Q: What is the target, and where does the binder sit?

A: It is an ArnR1-like protein with a winged helix-turn-helix domain. The site is a largely hydrophobic patch of helices and loops, bordered by charged residues.

Q: Here is the target: MTAGKRSKVDIYSAVLDSICREGGREGTASPTRVAHRANISYDRFLKILDHFVELGWVHKTDAGLEITLKGVKCYSEIKKTTEFLRRIGLSI

And here is the starting minibinder, 91 residues long: SGPYIAFFQFAKGYVEGGLAEGDVANANLFAEIFLYILNDLYDDIDDKDKDALRDARRAIRLHKKVLKKVQKLYKKYKKRQAKKKKKGIPN

Predicted starting complex, target first:
Amino acid sequence: MTAGKRSKVDIYSAVLDSICREGGREGTASPTRVAHRANISYDRFLKILDHFVELGWVHKTDAGLEITLKGVKCYSEIKKTTEFLRRIGLSI
Amino acid sequence: SGPYIAFFQFAKGYVEGGLAEGDVANANLFAEIFLYILNDLYDDIDDKDKDALRDARRAIRLHKKVLKKVQKLYKKYKKRQAKKKKKGIPN
Repeated sequence: MTAGKRSKVDIYSAVLDSICREGGREGTASPTRVAHRANISYDRFLKILDHFVELGWVHKTDAGLEITLKGVKCYSEIKKTTEFLRRIGLSI
Repeated sequence: SGPYIAFFQFAKGYVEGGLAEGDVANANLFAEIFLYILNDLYDDIDDKDKDALRDARRAIRLHKKVLKKVQKLYKKYKKRQAKKKKKGIPN
């Protein structure tokens, strides 16, 4: 079993998944709970969050974090990429 | 061609499609993501599989050319966005 090191794709996917699971569609995802669920340091999470806000994938609201339709679409595109890899005989 | 070249063609199509739609920031991010994927795939190739190693290295070289192109466009995009924010801020 290959130990320990998470790719940037895995981390980005984990952050997006964590936002969705913590109420990001409702605009209520707690940043601290998202970082904990994604298993990354808060400092690293804040840098990723800034990038997602710049891209328009995530908005900050008074109640928490919201994942936008673009963010959901881009998360879906990452999943499609991994499915394409599997279909052509590759996996990560 | 082998699966590594097939993935490069998929990645190139995705990035160029994003550029054609004017979504330069998204195209740049996915170009970076696709490079990370190619490197992860390369690292997992059996050292004895010389054909797969060769194909994956070629896919990485080809994708780096695509990434370099989109990074230049992204730098221009960021420069334009910074200028718009300065001009668009009401006093």

How are swaps compared?

A: Each candidate is compared with the reference, the best design so far. Both the complex structures and the effects on binding are computed, not measured.

Q: What does F30→W do in the binder?

A: F30, on helix 2, lies against target W57, C74, E77 and I78. Predicted binding is unchanged, so F30 stays. Tryptophan keeps those contacts except C74, and its extra bulk seems to add little.

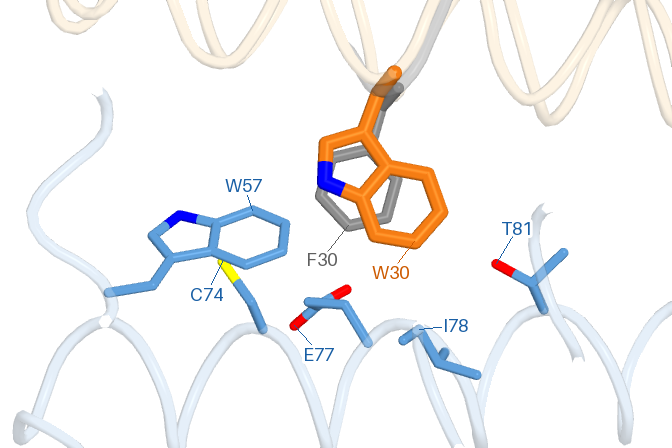
F30→W, with the old side chain gray, the new one orange, and target W57, C74, E77 and I78 blue. The close-ups each come from a single predicted structure, whose polar contacts are dashed; only those that persist from model to model count as bonds in the text.

Q: And N26→F/I33→M?

A: Also on helix 2, N26 grazes target L55, W57, K70 and C74, while I33 meets target V9. Predicted binding holds level, and neither swap is kept. F26 reaches target K73 and C74, and M33 shifts to target W57 and I78, perhaps just trading contacts.

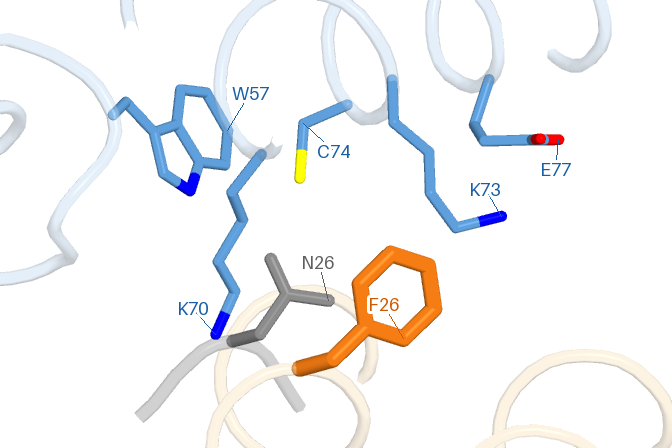
N26→F beside target W57, K70, K73 and C74.

Q: What about A6→Q/F10→Y?

A: On helix 1, A6 brushes target F84 and I88, and F10 rests on target T81 and F84. Predicted binding is stronger, making this the reference. Q6 packs against I88, while Y10 keeps the ring's contacts. Glutamine's longer reach may help, though this candidate alone cannot separate the swaps.

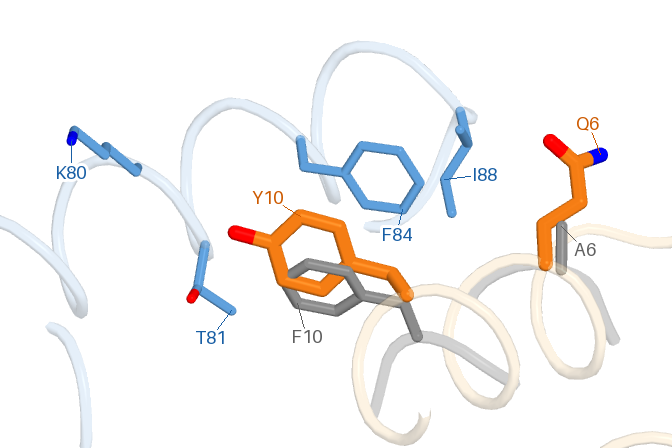
A6→Q/F10→Y with target K80, T81, F84 and I88.

Q: How does F7→I fare?

A: F7, on helix 1, nestles against target T81, F84 and L85. The swap is predicted to weaken binding greatly and is dropped. No reliable binding arrangement emerges; possibly isoleucine cannot fill the ring's space.

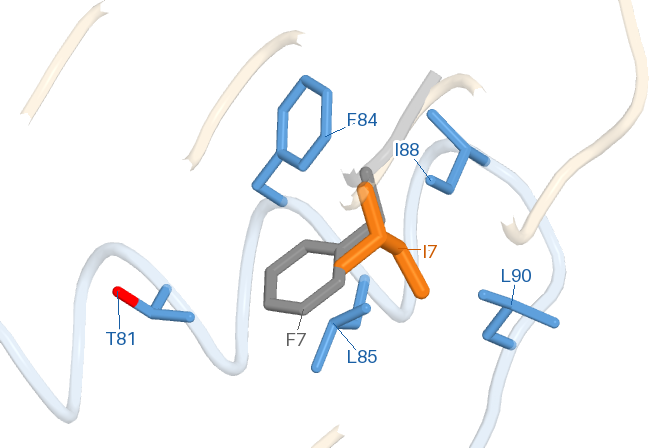
F7→I laid onto the earlier pose, near target T81, F84 and L85.

Q: And N26→M?

A: In this reference, N26 only skims target C74. Predicted binding is much the same, so N26 stays. Methionine settles against C74, and binder E21 forms a salt bridge with target K73, without evident benefit.

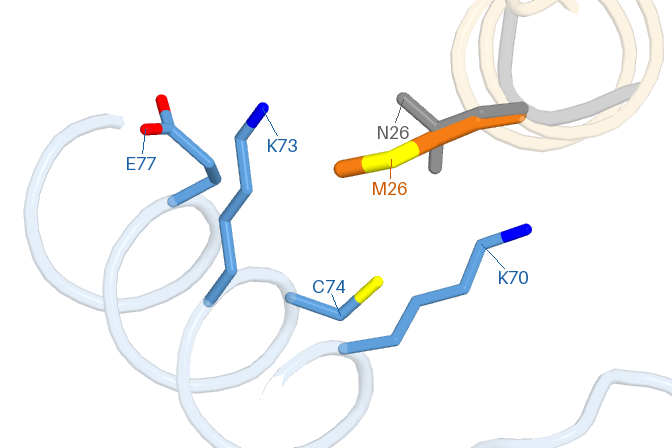
N26→M near target K73 and C74, with the old binder laid onto the new pose.

Q: What happens with Y36→E?

A: Y36, on helix 2, leans on target K8. Predicted binding is much stronger, and this becomes the reference. E36 touches target S7 and K8 and hydrogen-bonds to the backbone of K8 and V9. A carboxylate probably suits this helix start, where backbone NH groups lack partners. Binder N26 also gains a hydrogen bond to target W57, and binder E32 and K78 form salt bridges with target K8 and E54, respectively.

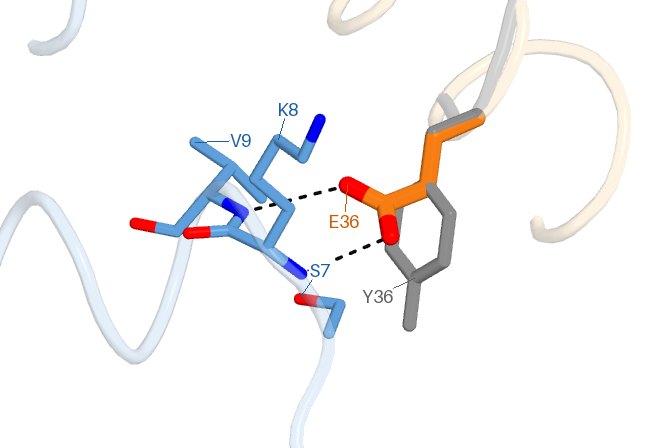
Y36→E near target S7, K8 and V9, with the old binder laid onto the new pose.

Q: What about the reversal Y10→F?

A: Y10 sits on target T81 and F84. Predicted binding is steady, and Y10 remains. Phenylalanine makes the same contacts, suggesting that the hydroxyl is dispensable and that Q6 supplies the earlier pair's gain.

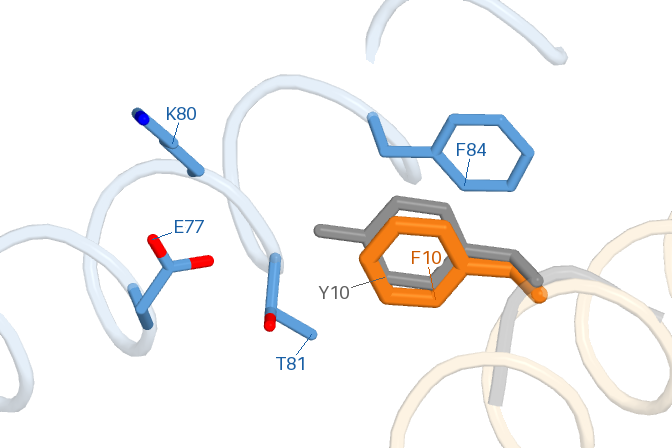
Y10→F beside target E77, K80, T81 and F84.

Q: And Y10→V?

A: This replaces the same ring on target T81 and F84. Predicted binding is weaker, so the reference stands. Valine reaches only F84, and binder Q6 loses target I88. The side chain is probably too short to span the patch.

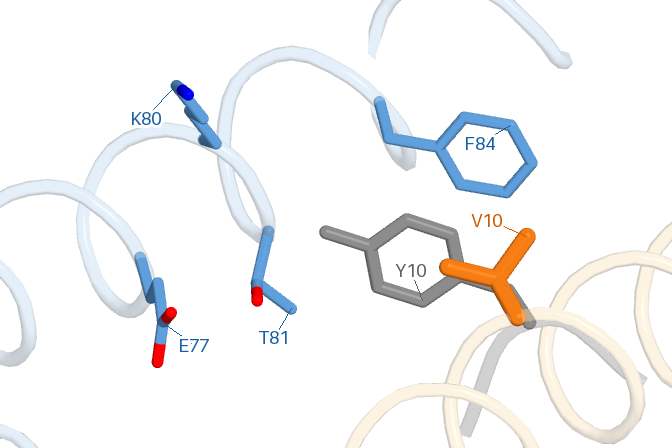
Y10→V beside target E77, K80, T81 and F84.

Q: What does F30→N/E36→W do?

A: F30 covers target W57, C74, E77 and I78, while E36 engages target S7, K8 and V9. The pair is predicted to weaken binding sharply and is discarded. N30 retains only E77, and W36 turns to target Y12, giving up the backbone hydrogen bonds. Lost hydrophobic packing, lost polar bonds or both could be responsible.

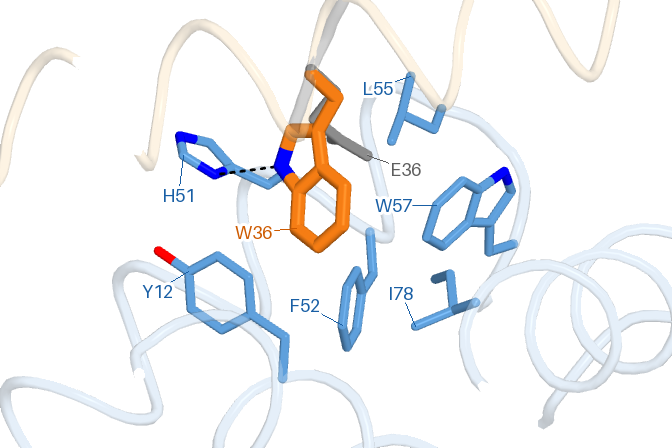
E36→W with target Y12, H51 and F52, the old binder laid onto the new pose.

Q: How about A25→V?

A: A25, on helix 2, lightly touches target L55. Predicted binding is much weaker, so alanine stays. Valine's own contact is just as faint and does not explain this. The hydrogen bonds from binder N26 to target W57 and from binder E36 to target V9 disappear, hinting that the helix sits differently.

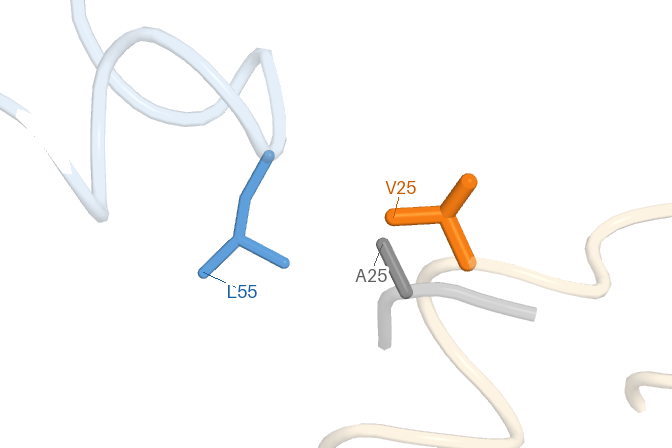
A25→V next to target L55.

Q: And L29→F/I33→L?

A: On helix 2, L29 contacts target Y12, L55 and W57, and I33 contacts target V9. Together the swaps are predicted to strengthen binding, and both enter the reference. These contacts persist, while F29 adds target F52 and L33 adds target K8, Y12 and I78. Fuller hydrophobic packing apparently outweighs losing binder E32's salt bridge and E36's hydrogen bond to target K8. Neither swap can be credited alone.

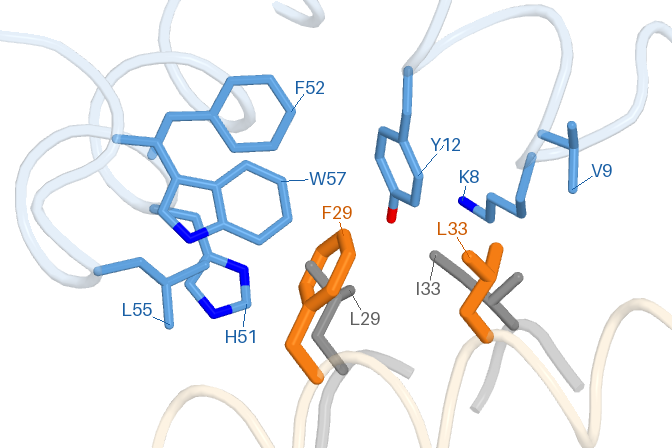
L29→F/I33→L among target V9, Y12, F52, L55 and W57.

Q: What about F7→I/E36→K?

A: F7 lies on target T81, F84 and L85, and E36 now simply rests against target K8. Predicted binding is weaker, and neither is kept. I7 touches target L85 and I88, while binder P3 and Q6 lose their packing. K36 still meets K8, but with like charge. The missing ring is a plausible cause, given F7→I alone, though lysine may contribute.

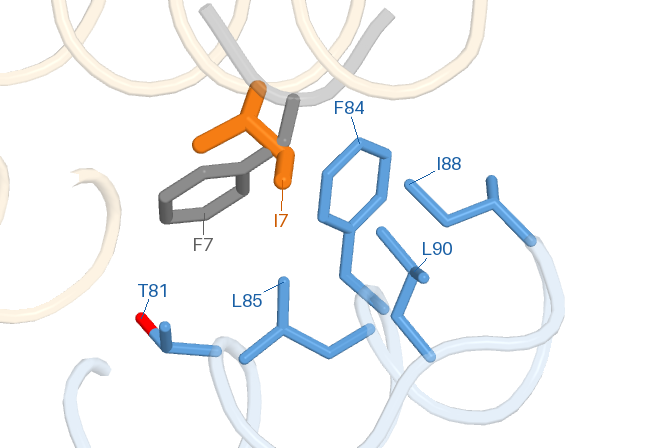
F7→I with target T81, F84, L85 and I88.

Q: How does Y10→F/I89→K fare?

A: Y10 contacts target T81 and F84, now with a hydrogen bond to T81; binder I89, in a loop, has no lasting target contact. Predicted binding is essentially unchanged, so the reference stays. F10 preserves the packing and K89 finds no steady partner, again suggesting that the ring matters more than its hydroxyl.

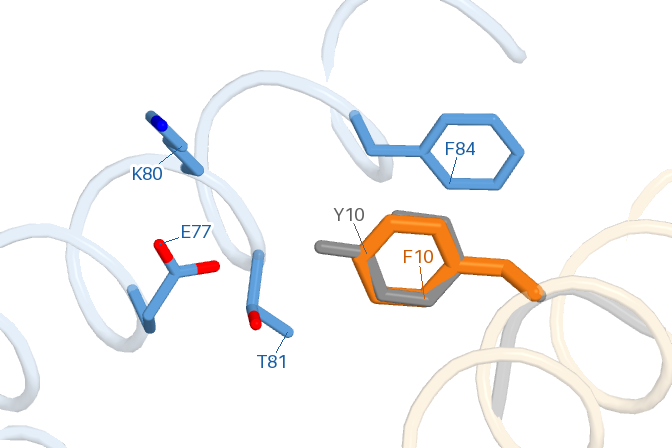
Y10→F near target E77, K80, T81 and F84.

Q: And L41→P?

A: L41, on helix 2, tucks against target L90 and I92. Proline is predicted to weaken binding and is not kept. It loses those contacts and, lacking a backbone NH, may also distort the helix.

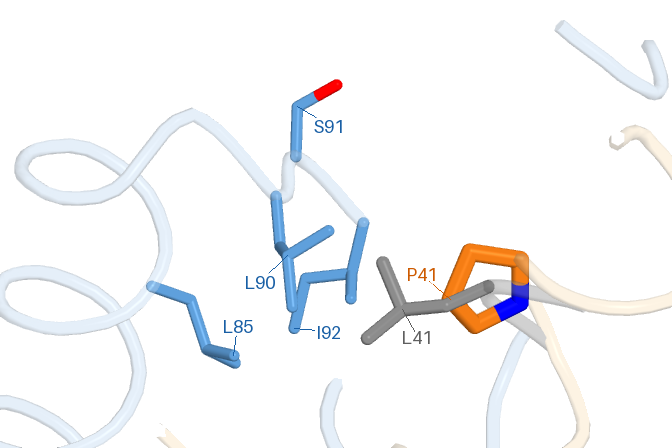
L41→P beside target L85, L90, S91 and I92.

Q: What does Y14→E do?

A: Y14, on helix 1, lies against target E77. Predicted binding is about equal, and Y14 stays. E14 sits near the likewise negative E77; perhaps solvent softens the repulsion, or new packing between binder N26 and target W57 compensates.

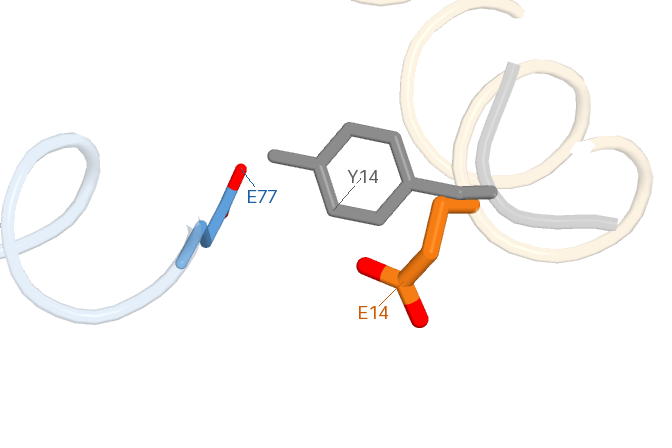
Y14→E next to target E77.

Q: What about N26→R/F29→Y?

A: N26 hydrogen-bonds to target W57, and F29 contacts target Y12, F52, L55 and W57. Predicted binding is far weaker, so both swaps are dropped. R26 touches target C74 but approaches the positive K73, while Y29 loses Y12 and F52. Charge repulsion, a hydroxyl in a hydrophobic pocket, or both may explain it.

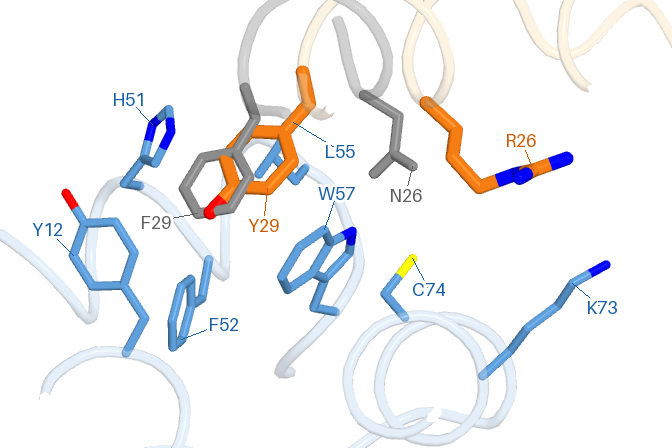
N26→R/F29→Y among target Y12, F52, W57, K73 and C74.

Q: And Y4→T/Y10→E?

A: Y4, on helix 1, meets target L90, while Y10 covers target T81 and F84 and hydrogen-bonds to T81. The pair is predicted to weaken binding and is set aside. T4 hardly reaches L90, E10 keeps only F84, and binder F34 loses T81. Thinner hydrophobic cover is the likely cost, with each swap's share unknown.

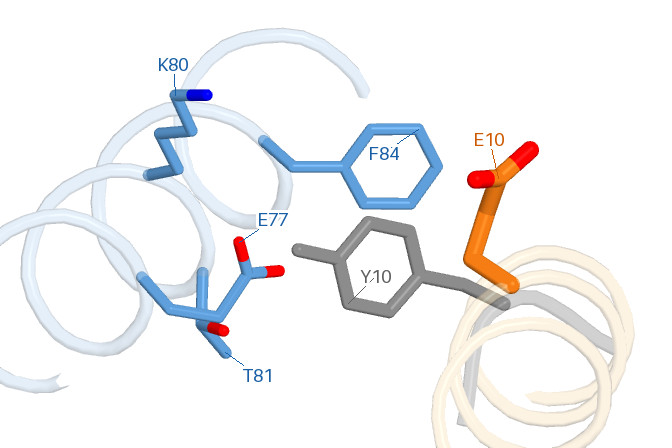
Y10→E beside target E77, K80, T81 and F84.

Q: Which candidate is best overall?

A: The one carrying A6→Q/F10→Y/L29→F/I33→L/Y36→E. Its predicted binding is much stronger than the start's, and its interface is confidently modelled. Its sequence is: SGPYIQFFQYAKGYVEGGLAEGDVANANFFAELFLEILNDLYDDIDDKDKDALRDARRAIRLHKKVLKKVQKLYKKYKKRQAKKKKKGIPN

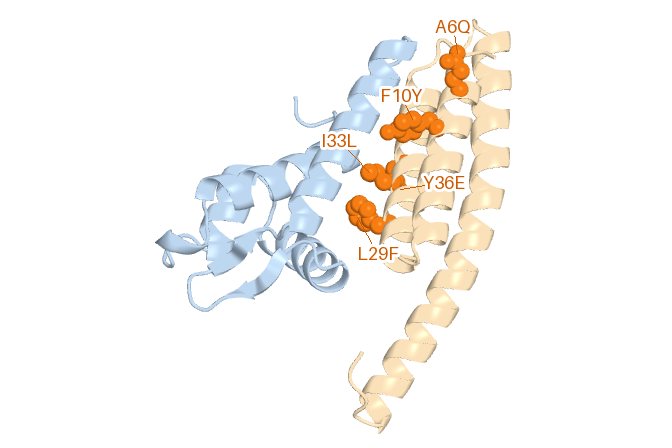
The whole final complex, with the target pale blue, the binder pale orange, and side chains that differ from the start as orange spheres.

Q: So what does this target want from a binder?

A: The predictions favor broad hydrophobic packing from two helices. On helix 1, that means F7 and either F or Y at position 10 over target T81 and F84, with Q6 reaching target I88. On helix 2, they favor F29 with L33 around target Y12, an aromatic at 30 against target W57 and I78, and L41 against target L90 and I92. Position 25 does better with alanine than valine, and position 36 favors glutamate beside target K8.

They argue against losing the rings at 7 and 10, or putting proline at 41. Threonine at 4, arginine at 26, tyrosine at 29, asparagine at 30, and lysine or tryptophan at 36 also look risky, though each appears only alongside another swap.